A lysine on a β-strand stands out in this binding site, its positive charge set beside loops rich in proline, valine and histidine. The target was a metallo-β-lactamase domain-containing protein from Bacilli, and the binder was a 67-residue minibinder. All structures and outcomes described here came from computation, and no affinity was measured.

Target sequence: MKLTALGVWGGYPTRDAGTTSYLLQSESGFNMLLDCGSRAVTELEHELQPTQLDAVILSHYHEDHIADLGALRQYRQLYPLGQDGWDGMMLPIYGHGENEYEFSKLTLDKVSEGHLYNVENGTKVGPFDITFLKTVHPVVNYAMRIVERRTGQVLIYTGDTGYFDELTDFAKEADLLLADVYFFKDKAKMPNHLSSIEAGQIAKDAKVKKLILTHLPQFGDLDILLTEAKEAAGDAVITDLAVPHKKWQL

Starting binder: MTFTEKMIAFLKEQEPGLDEDNARMLVEAAETDDDDEVREALANFMGVDGGPPEFRDAIRDKVREVR

The predicted pose of the binder on its target:
Amino acid sequence: MKLTALGVWGGYPTRDAGTTSYLLQSESGFNMLLDCGSRAVTELEHELQPTQLDAVILSHYHEDHIADLGALRQYRQLYPLGQDGWDGMMLPIYGHGENEYEFSKLTLDKVSEGHLYNVENGTKVGPFDITFLKTVHPVVNYAMRIVERRTGQVLIYTGDTGYFDELTDFAKEADLLLADVYFFKDKAKMPNHLSSIEAGQIAKDAKVKKLILTHLPQFGDLDILLTEAKEAAGDAVITDLAVPHKKWQL
Amino acid sequence: MTFTEKMIAFLKEQEPGLDEDNARMLVEAAETDDDDEVREALANFMGVDGGPPEFRDAIRDKVREVR
């Protein structure tokens, strides 16, 4: 599977990038969006038509992870039937059920349908088997362990989280860990987002192949953030920043 | 209502999607005689440290009200 970064900021967009959104494409051509933050639809359109999405899966309902869902649904509602072969396929949007109001907004009649993911037993989405871990965050957020059945490749997406011990076992031996890293090393032990050294330590202890830092701060030197994470992750882990339209083949 | 129950009710008002298990754990761990420590812990949890003064002030005032 291939991961493409679309939005990489935590909290709010800038002229340079939007907020958390990532395109995951299977070897079989299944197109899944991981979160749909600010500017996700316009950034996605540089990679593929938003009508070509097969599914969306949401970590949680904070604004910076869902801001473009309305735009996405309206794009698919108004895009002319027959244009580029568009048939009006209803978009499945997966989310947790622990916020009934936000979950109910995922369904727009004939356009999109909200799907509860099964946090206890996992959820199948196209070619992917997905298991979940509730994280340390002010609102209910689930980290995802995404396994592509055909290849056995493993992607971990943390969503938003502070550090907790179970993250390391959840990420064990993953091909790619996509982690929320909002803080430099001086802010370690924040109960809502990881620091650079915490994410690096998780990646090292879990023995992941790649660590990708996302949900990035708009202020500070990101080269320092990356260096801090690399030092903690060690030389066995390929550590990188999420940059819009950067791609990683798992 | 206990201090924890009052604080959880207030935090749910501010954040309808609150993870009550995580919030309860933090409020119980941060329960001290020092209001500034509890306020700082709650503000950091809610991501409001360095945020709008009105929201930080609301958390601080609530801690003082319910202690």

In the starting model, a binder loop carrying E15, G17 and D19 ran along target residues P138 to V140. Binder helix 2 reached the lysine, K134, and the backbone that follows it, while helix 3 lay against H137, P138 and the stretch from M190 to N192. Each mutant was built on the working design, the best sequence up to that point, and compared with it.

## Mutant 1: positions 18 and 21

The edits were L to P at position 18 and D to N at position 21. Loop residue L18 had grazed the target's P138 and V139, and D21, on helix 2, had formed a salt bridge with K134.

The predicted verdict was greatly reduced binding, and no reliable pose emerged. Asparagine keeps aspartate's shape without its charge, and proline restricts the backbone, so either could have been responsible.

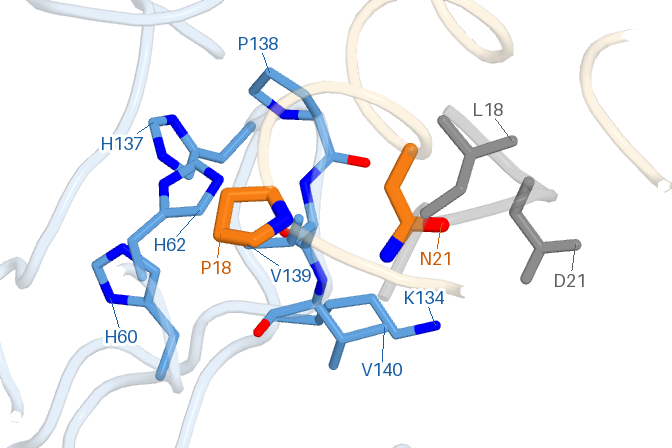
L to P at position 18 and D to N at position 21, overlaid on the earlier pose near K134, P138 and V139, with old side chains gray, new ones orange and target residues blue. Only one of the repeated predictions is pictured each time, with dashes for its possible hydrogen bonds; the text counts only contacts that most of the models share.

## Mutant 2: positions 19 and 22

This mutant combined D to G at position 19 with N to T at position 22. D19 had rested on the target's V139 and V140, its backbone hydrogen-bonded to that of P138. N22 had hydrogen-bonded to the backbone of T135 and H137.

Against the working design, predicted affinity fell steeply, and the binder could not be placed with confidence. Glycine may have loosened the loop, or the shorter threonine may have failed to reach the target backbone.

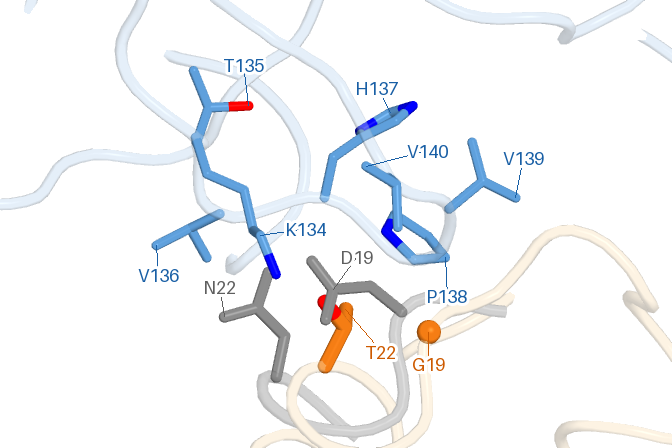
D to G at position 19 and N to T at position 22, overlaid on the earlier pose beside T135 to V140.

## Mutant 3: positions 15 and 19

Next came E to A at position 15 and D to E at position 19. Both loop residues had leaned on the target's V139, with D19 also contacting P138 and V140.

Engineered into the working design, the pair was predicted to loosen binding severely, leaving no trustworthy pose. Keeping the charge at position 19 was not enough here, perhaps because glutamate was too long or because alanine covered less of V139.

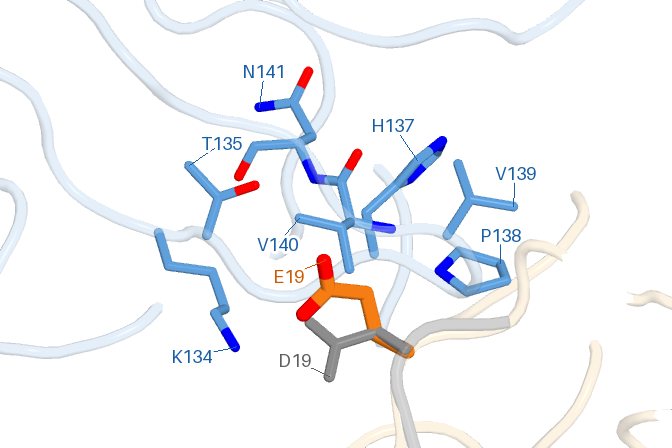
D to E at position 19, overlaid on the earlier pose near K134, P138, V139 and V140.

## Mutant 4: positions 2 and 39

The edits were T to S at position 2, near the N-terminus, and R to M at position 39, on helix 3. Neither old residue had steady contact with the target.

In summary, predicted binding moved upward, and this became the working design. The new residues made no steady contact either, so their contacts did not explain the gain, and neither edit could be credited alone.

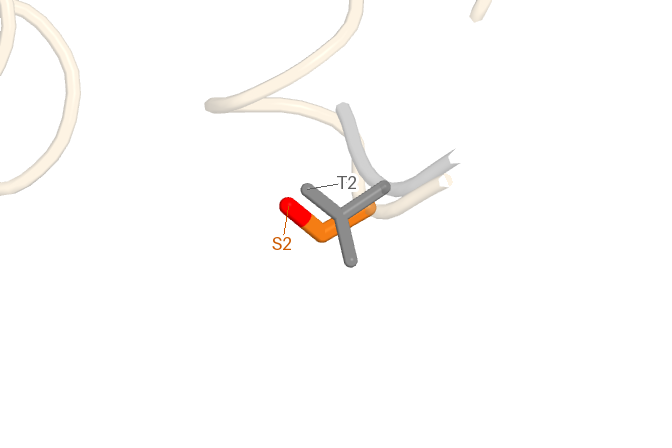
T to S at position 2, with no target residue near enough to draw.

## Mutant 5: positions 19 and 46

Here D to W at position 19 accompanied M to L at position 46. In the new working design, D19 had added packing and a salt bridge with K134 to its earlier contacts. M46, on helix 3, had only brushed the target's P138.

Once these edits were made, the modelled interaction was badly undermined, with no dependable pose. A bulky, uncharged indole probably suited the space beside K134 poorly, though the leucine may have contributed.

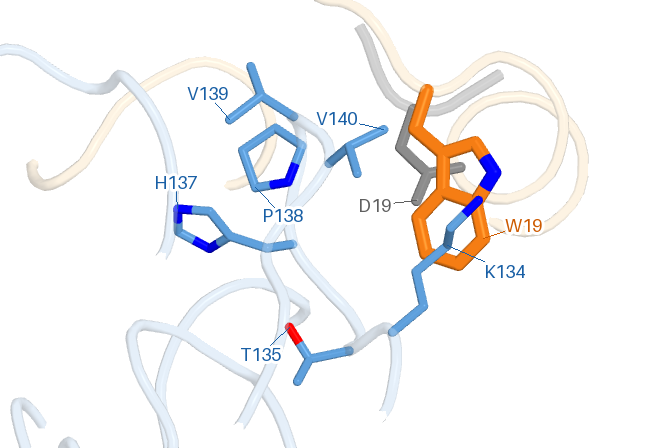
D to W at position 19, beside K134, P138, V139 and V140.

## Mutant 6: position 45

The only edit was F to G at position 45, on helix 3. The phenyl ring had packed against the target's H137, P138 and P191.

The prediction for this edit was strongly unfavorable, and no convincing pose remained. Histidine and proline rings offer good surfaces for an aromatic side chain. Glycine presumably gave up that packing and may also have weakened the helix.

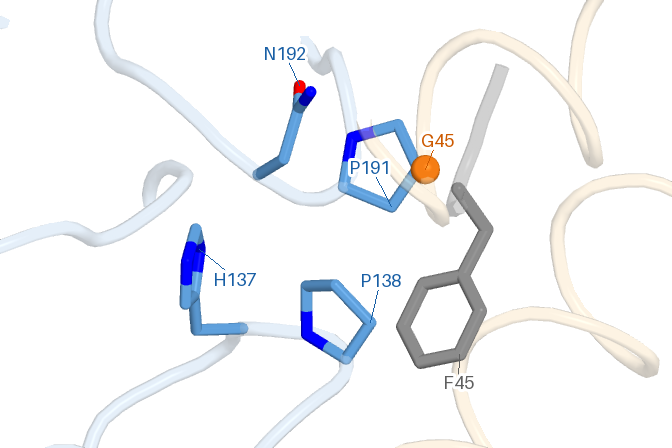
F to G at position 45, facing H137, P138 and P191.

## Mutant 7: positions 18 and 21

This mutant carried L to E at position 18 and D to G at position 21. L18 had lightly touched the target's P138 and V139, while D21 had paired with K134.

The computed verdict was much weaker binding, with the binder's placement uncertain. An acid at position 18 apparently could not stand in for the one lost at 21, and may itself have been ill suited to its nonpolar neighbors.

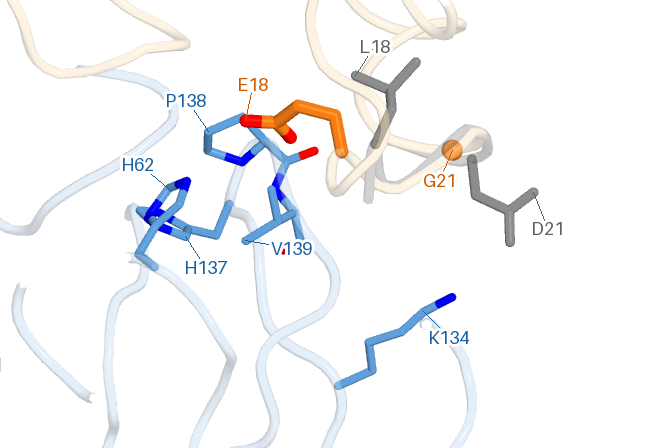
L to E at position 18 and D to G at position 21, overlaid on the earlier pose near K134, P138 and V139.

## Mutant 8: positions 26 and 32

The edits were L to V at position 26, on helix 2, and T to S at position 32, in a loop. Neither old side chain had touched the target consistently.

Relative to the working design, the pair raised predicted affinity, and both edits were carried forward. V26 now packed on the target's P191, binder V48 gained contact with Y182, and S32 made no steady contact. The added nonpolar packing was a plausible cause, although the edits were never separated.

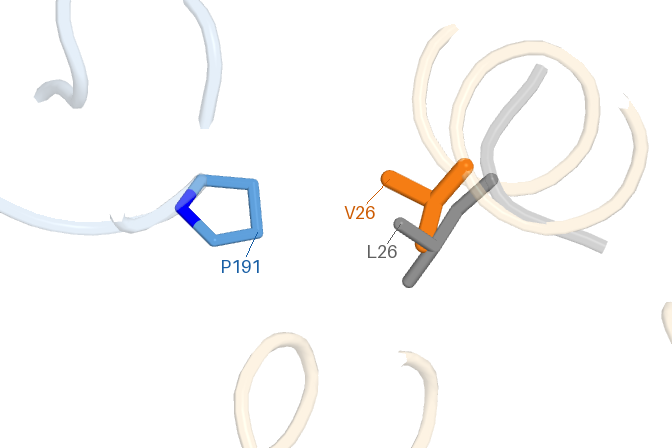
L to V at position 26, next to P191.

## Mutant 9: positions 21 and 45

Here D to S at position 21 was joined by F to A at position 45. D21 had formed a salt bridge with K134, and F45 had covered the target's H137, P138 and P191.

Built into the working design, these edits were predicted to loosen binding drastically, and no pose was credible. Alanine suits a helix but cannot replace a ring's surface, and serine has no charge, so both losses probably mattered.

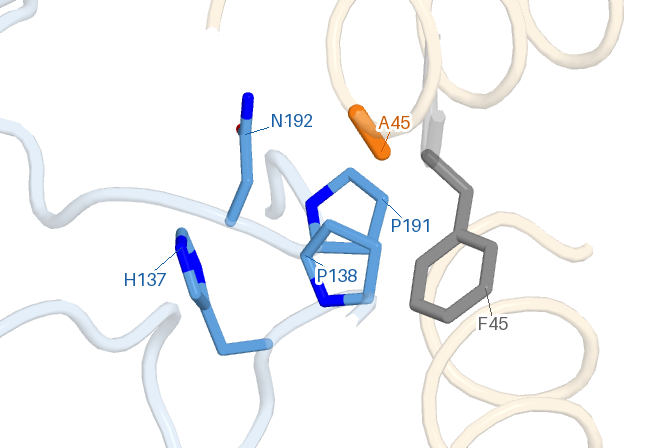
F to A at position 45, facing H137, P138 and P191.

## Mutant 10: positions 22 and 44

The edits were N to A at position 22 and N to P at position 44. N22 had hydrogen-bonded to the target backbone at T135 and H137. N44, on helix 3, had packed on M190 and bonded to N192 through its own backbone.

The direction of predicted binding was sharply downward. P44 retained the contacts of N44, whereas A22 merely grazed H137. That pointed to the lost amide hydrogen bonds at position 22, though proline could also have strained helix 3.

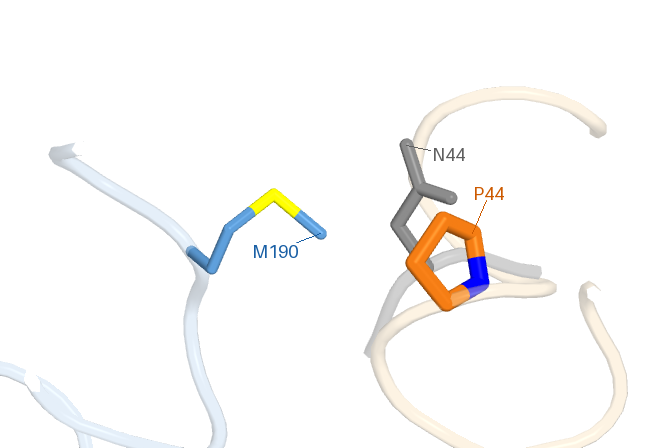
N to P at position 44, beside M190.

## Mutant 11: positions 18 and 46

This mutant paired L to R at position 18 with M to Q at position 46. Both old residues had skimmed the target's P138, and L18 had also reached V139.

With these edits in place, the predicted interaction was greatly weakened, and the pose was unresolved. Such light contacts hardly explained so large a loss. These nonpolar side chains may have been supporting the binder's own fold.

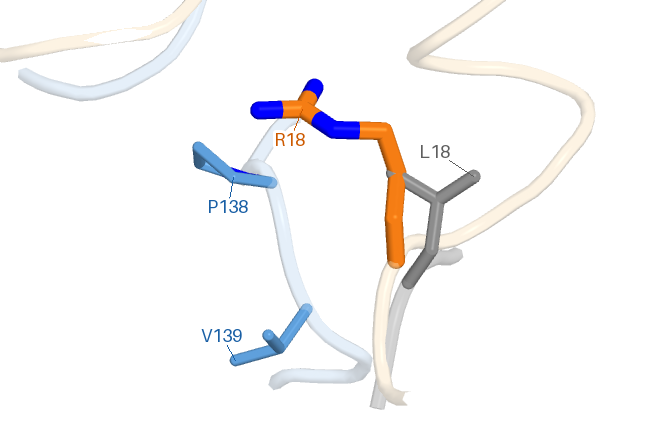
L to R at position 18, near P138 and V139.

## Mutant 12: positions 19 and 21

The same edit, D to S, was made at positions 19 and 21. Each aspartate had formed a salt bridge with K134, and D19 had also lain along the target's P138 to V140.

For the target, this pair was computed to be highly unfavorable. S19 kept the backbone bond to P138 and the valine packing, and binder G17 gained a backbone bond to V140, but S21 scarcely reached K134. With the loop still seated, lost charge pairing was the likeliest cause.

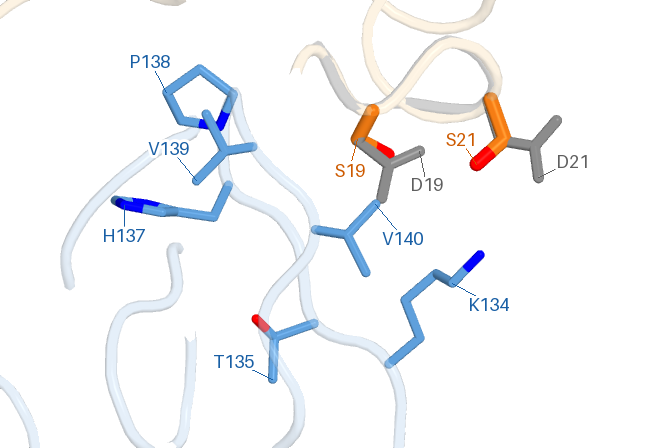
D to S at positions 19 and 21, near K134, P138, V139 and V140.

## Mutant 13: position 55

The single edit was F to R at position 55, on helix 4, where phenylalanine had made no lasting contact with the target.

The predicted verdict was improved binding, and the mutant became the working design. R55 made no lasting contact either, and binder V48 lost its packing on the target's Y182, which suggested that this contact was dispensable. The interface offered no explanation for the gain.

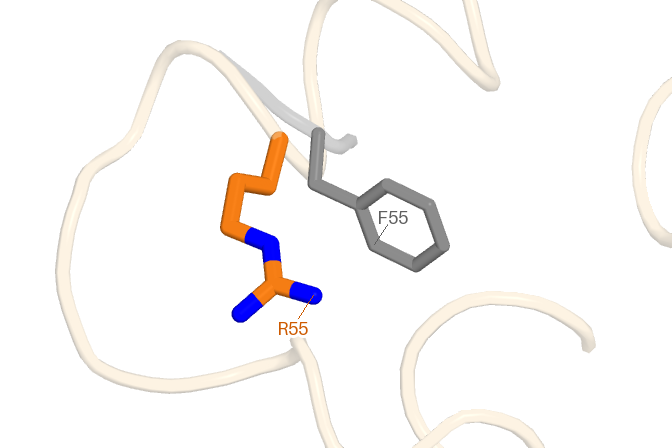
F to R at position 55, with no target residue within drawing range.

## Mutant 14: position 21

The edit was D to F at position 21, where the aspartate had been paired with the target's K134.

Compared with the working design, predicted affinity dropped a long way. F21 found no steady contact, and binder V26 lost its packing on P191. This lone edit supported the inference that position 21 needed a negative charge, which none of its replacements had supplied.

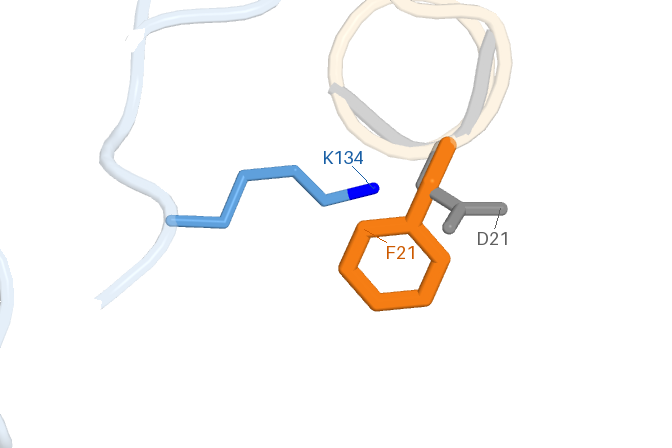
D to F at position 21, near K134.

## Mutant 15: position 19

The edit was D to H at position 19. The aspartate had packed on the target's K134, V139 and V140, with a salt bridge to K134 and a backbone bond to P138.

Introduced into the working design, histidine was predicted to loosen binding greatly. It kept the packing and backbone bond but formed no salt bridge, and D21 lost its own bridge to K134. The aspartates thus seemed to work together in holding the lysine.

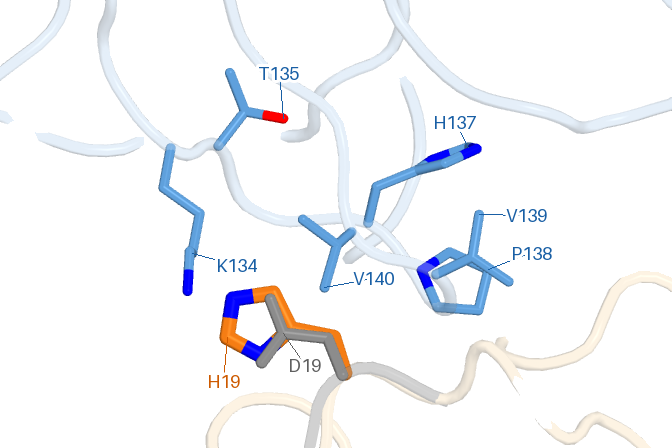
D to H at position 19, beside K134, P138, V139 and V140.

## Mutant 16: positions 44 and 58

This mutant combined N to M at position 44 with A to E at position 58. N44 had contacted the target's M190 and N192, while A58, on helix 4, had no regular target contact.

Predicted binding showed no clear movement either way, so the working design was retained. M44 still packed on M190 and bonded to N192, and E58 made no steady contact. Because that hydrogen bond came from the binder's backbone, it probably did not require asparagine.

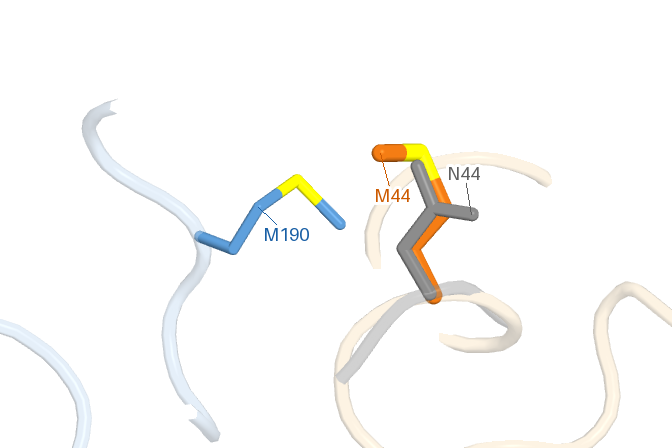
N to M at position 44, beside M190.

## Mutant 17: positions 15 and 21

The edits were E to Y at position 15 and D to M at position 21. E15 had rested against the target's V139, and D21 had formed a salt bridge with K134.

Once both were made, the computed interaction was severely undermined, and no reliable pose was found. Losing the charge at position 21 could have accounted for this by itself, so the effect of tyrosine remained unknown.

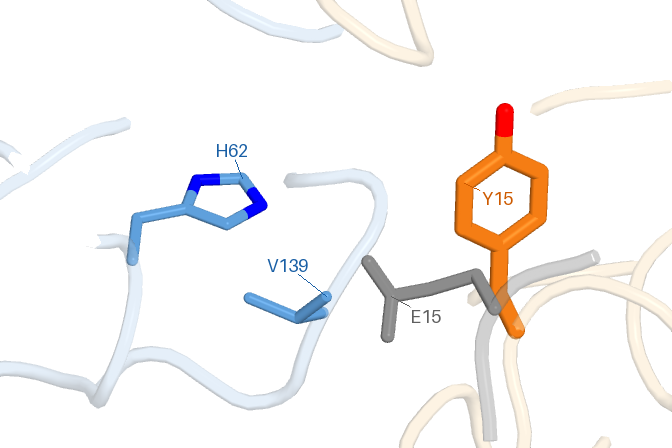
E to Y at position 15, near H62 and V139.

## Mutant 18: position 51

The edit was G to M at position 51, a loop residue with no steady target contact.

The prediction was unfavorable, and the edit was not kept. M51 made no steady contact, although binder G47 gained a backbone hydrogen bond to N192 and binder D49 a salt bridge with K187. These additions did not explain the decline; possibly the loop needed a backbone shape that glycine adopts more easily.

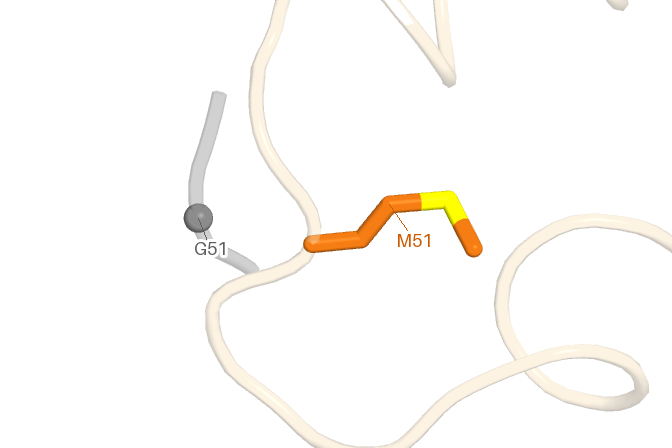
G to M at position 51, with the old binder overlaid on the new pose and no target residue close enough to draw.

## The final design and its site

The best design overall was mutant 13, with a confidently modelled interface and far better predicted binding than the start. It carried T to S at position 2, L to V at position 26, T to S at position 32, R to M at position 39 and F to R at position 55. Of these, only V26 steadily touched the target.

Final binder: MSFTEKMIAFLKEQEPGLDEDNARMVVEAAESDDDDEVMEALANFMGVDGGPPERRDAIRDKVREVR

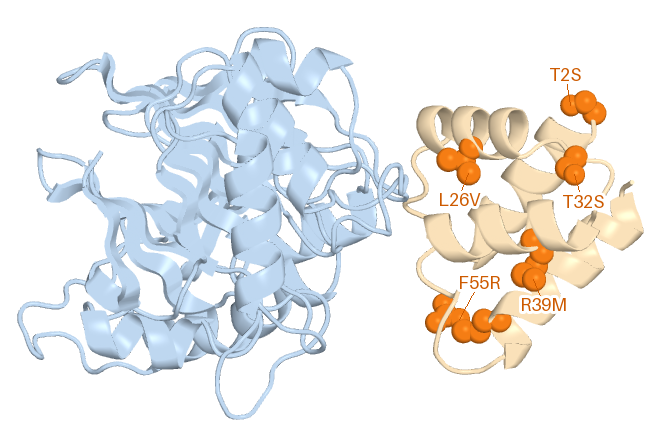
The whole final complex, with the target pale blue, the binder pale orange and the side chains that differ from the start as orange spheres.

The predictions favored aspartates at binder positions 19 and 21 to pair with the target's K134, and an aromatic ring at 45 to cover H137, P138 and P191. They also supported an asparagine at 22 to bond with the backbone of T135 and H137, and a valine at 26 against P191, though these positions were edited only alongside others. Position 44 appeared more tolerant, accepting methionine against M190.

The edits to avoid, by these predictions, were those that removed either aspartate or shrank F45. Replacing G51 was also disfavored, and on less direct evidence E15, L18 and M46 were best left alone. Above all, the modelled site favored a binder that met its lysine with short acidic side chains and its proline-bearing loops with nonpolar ones.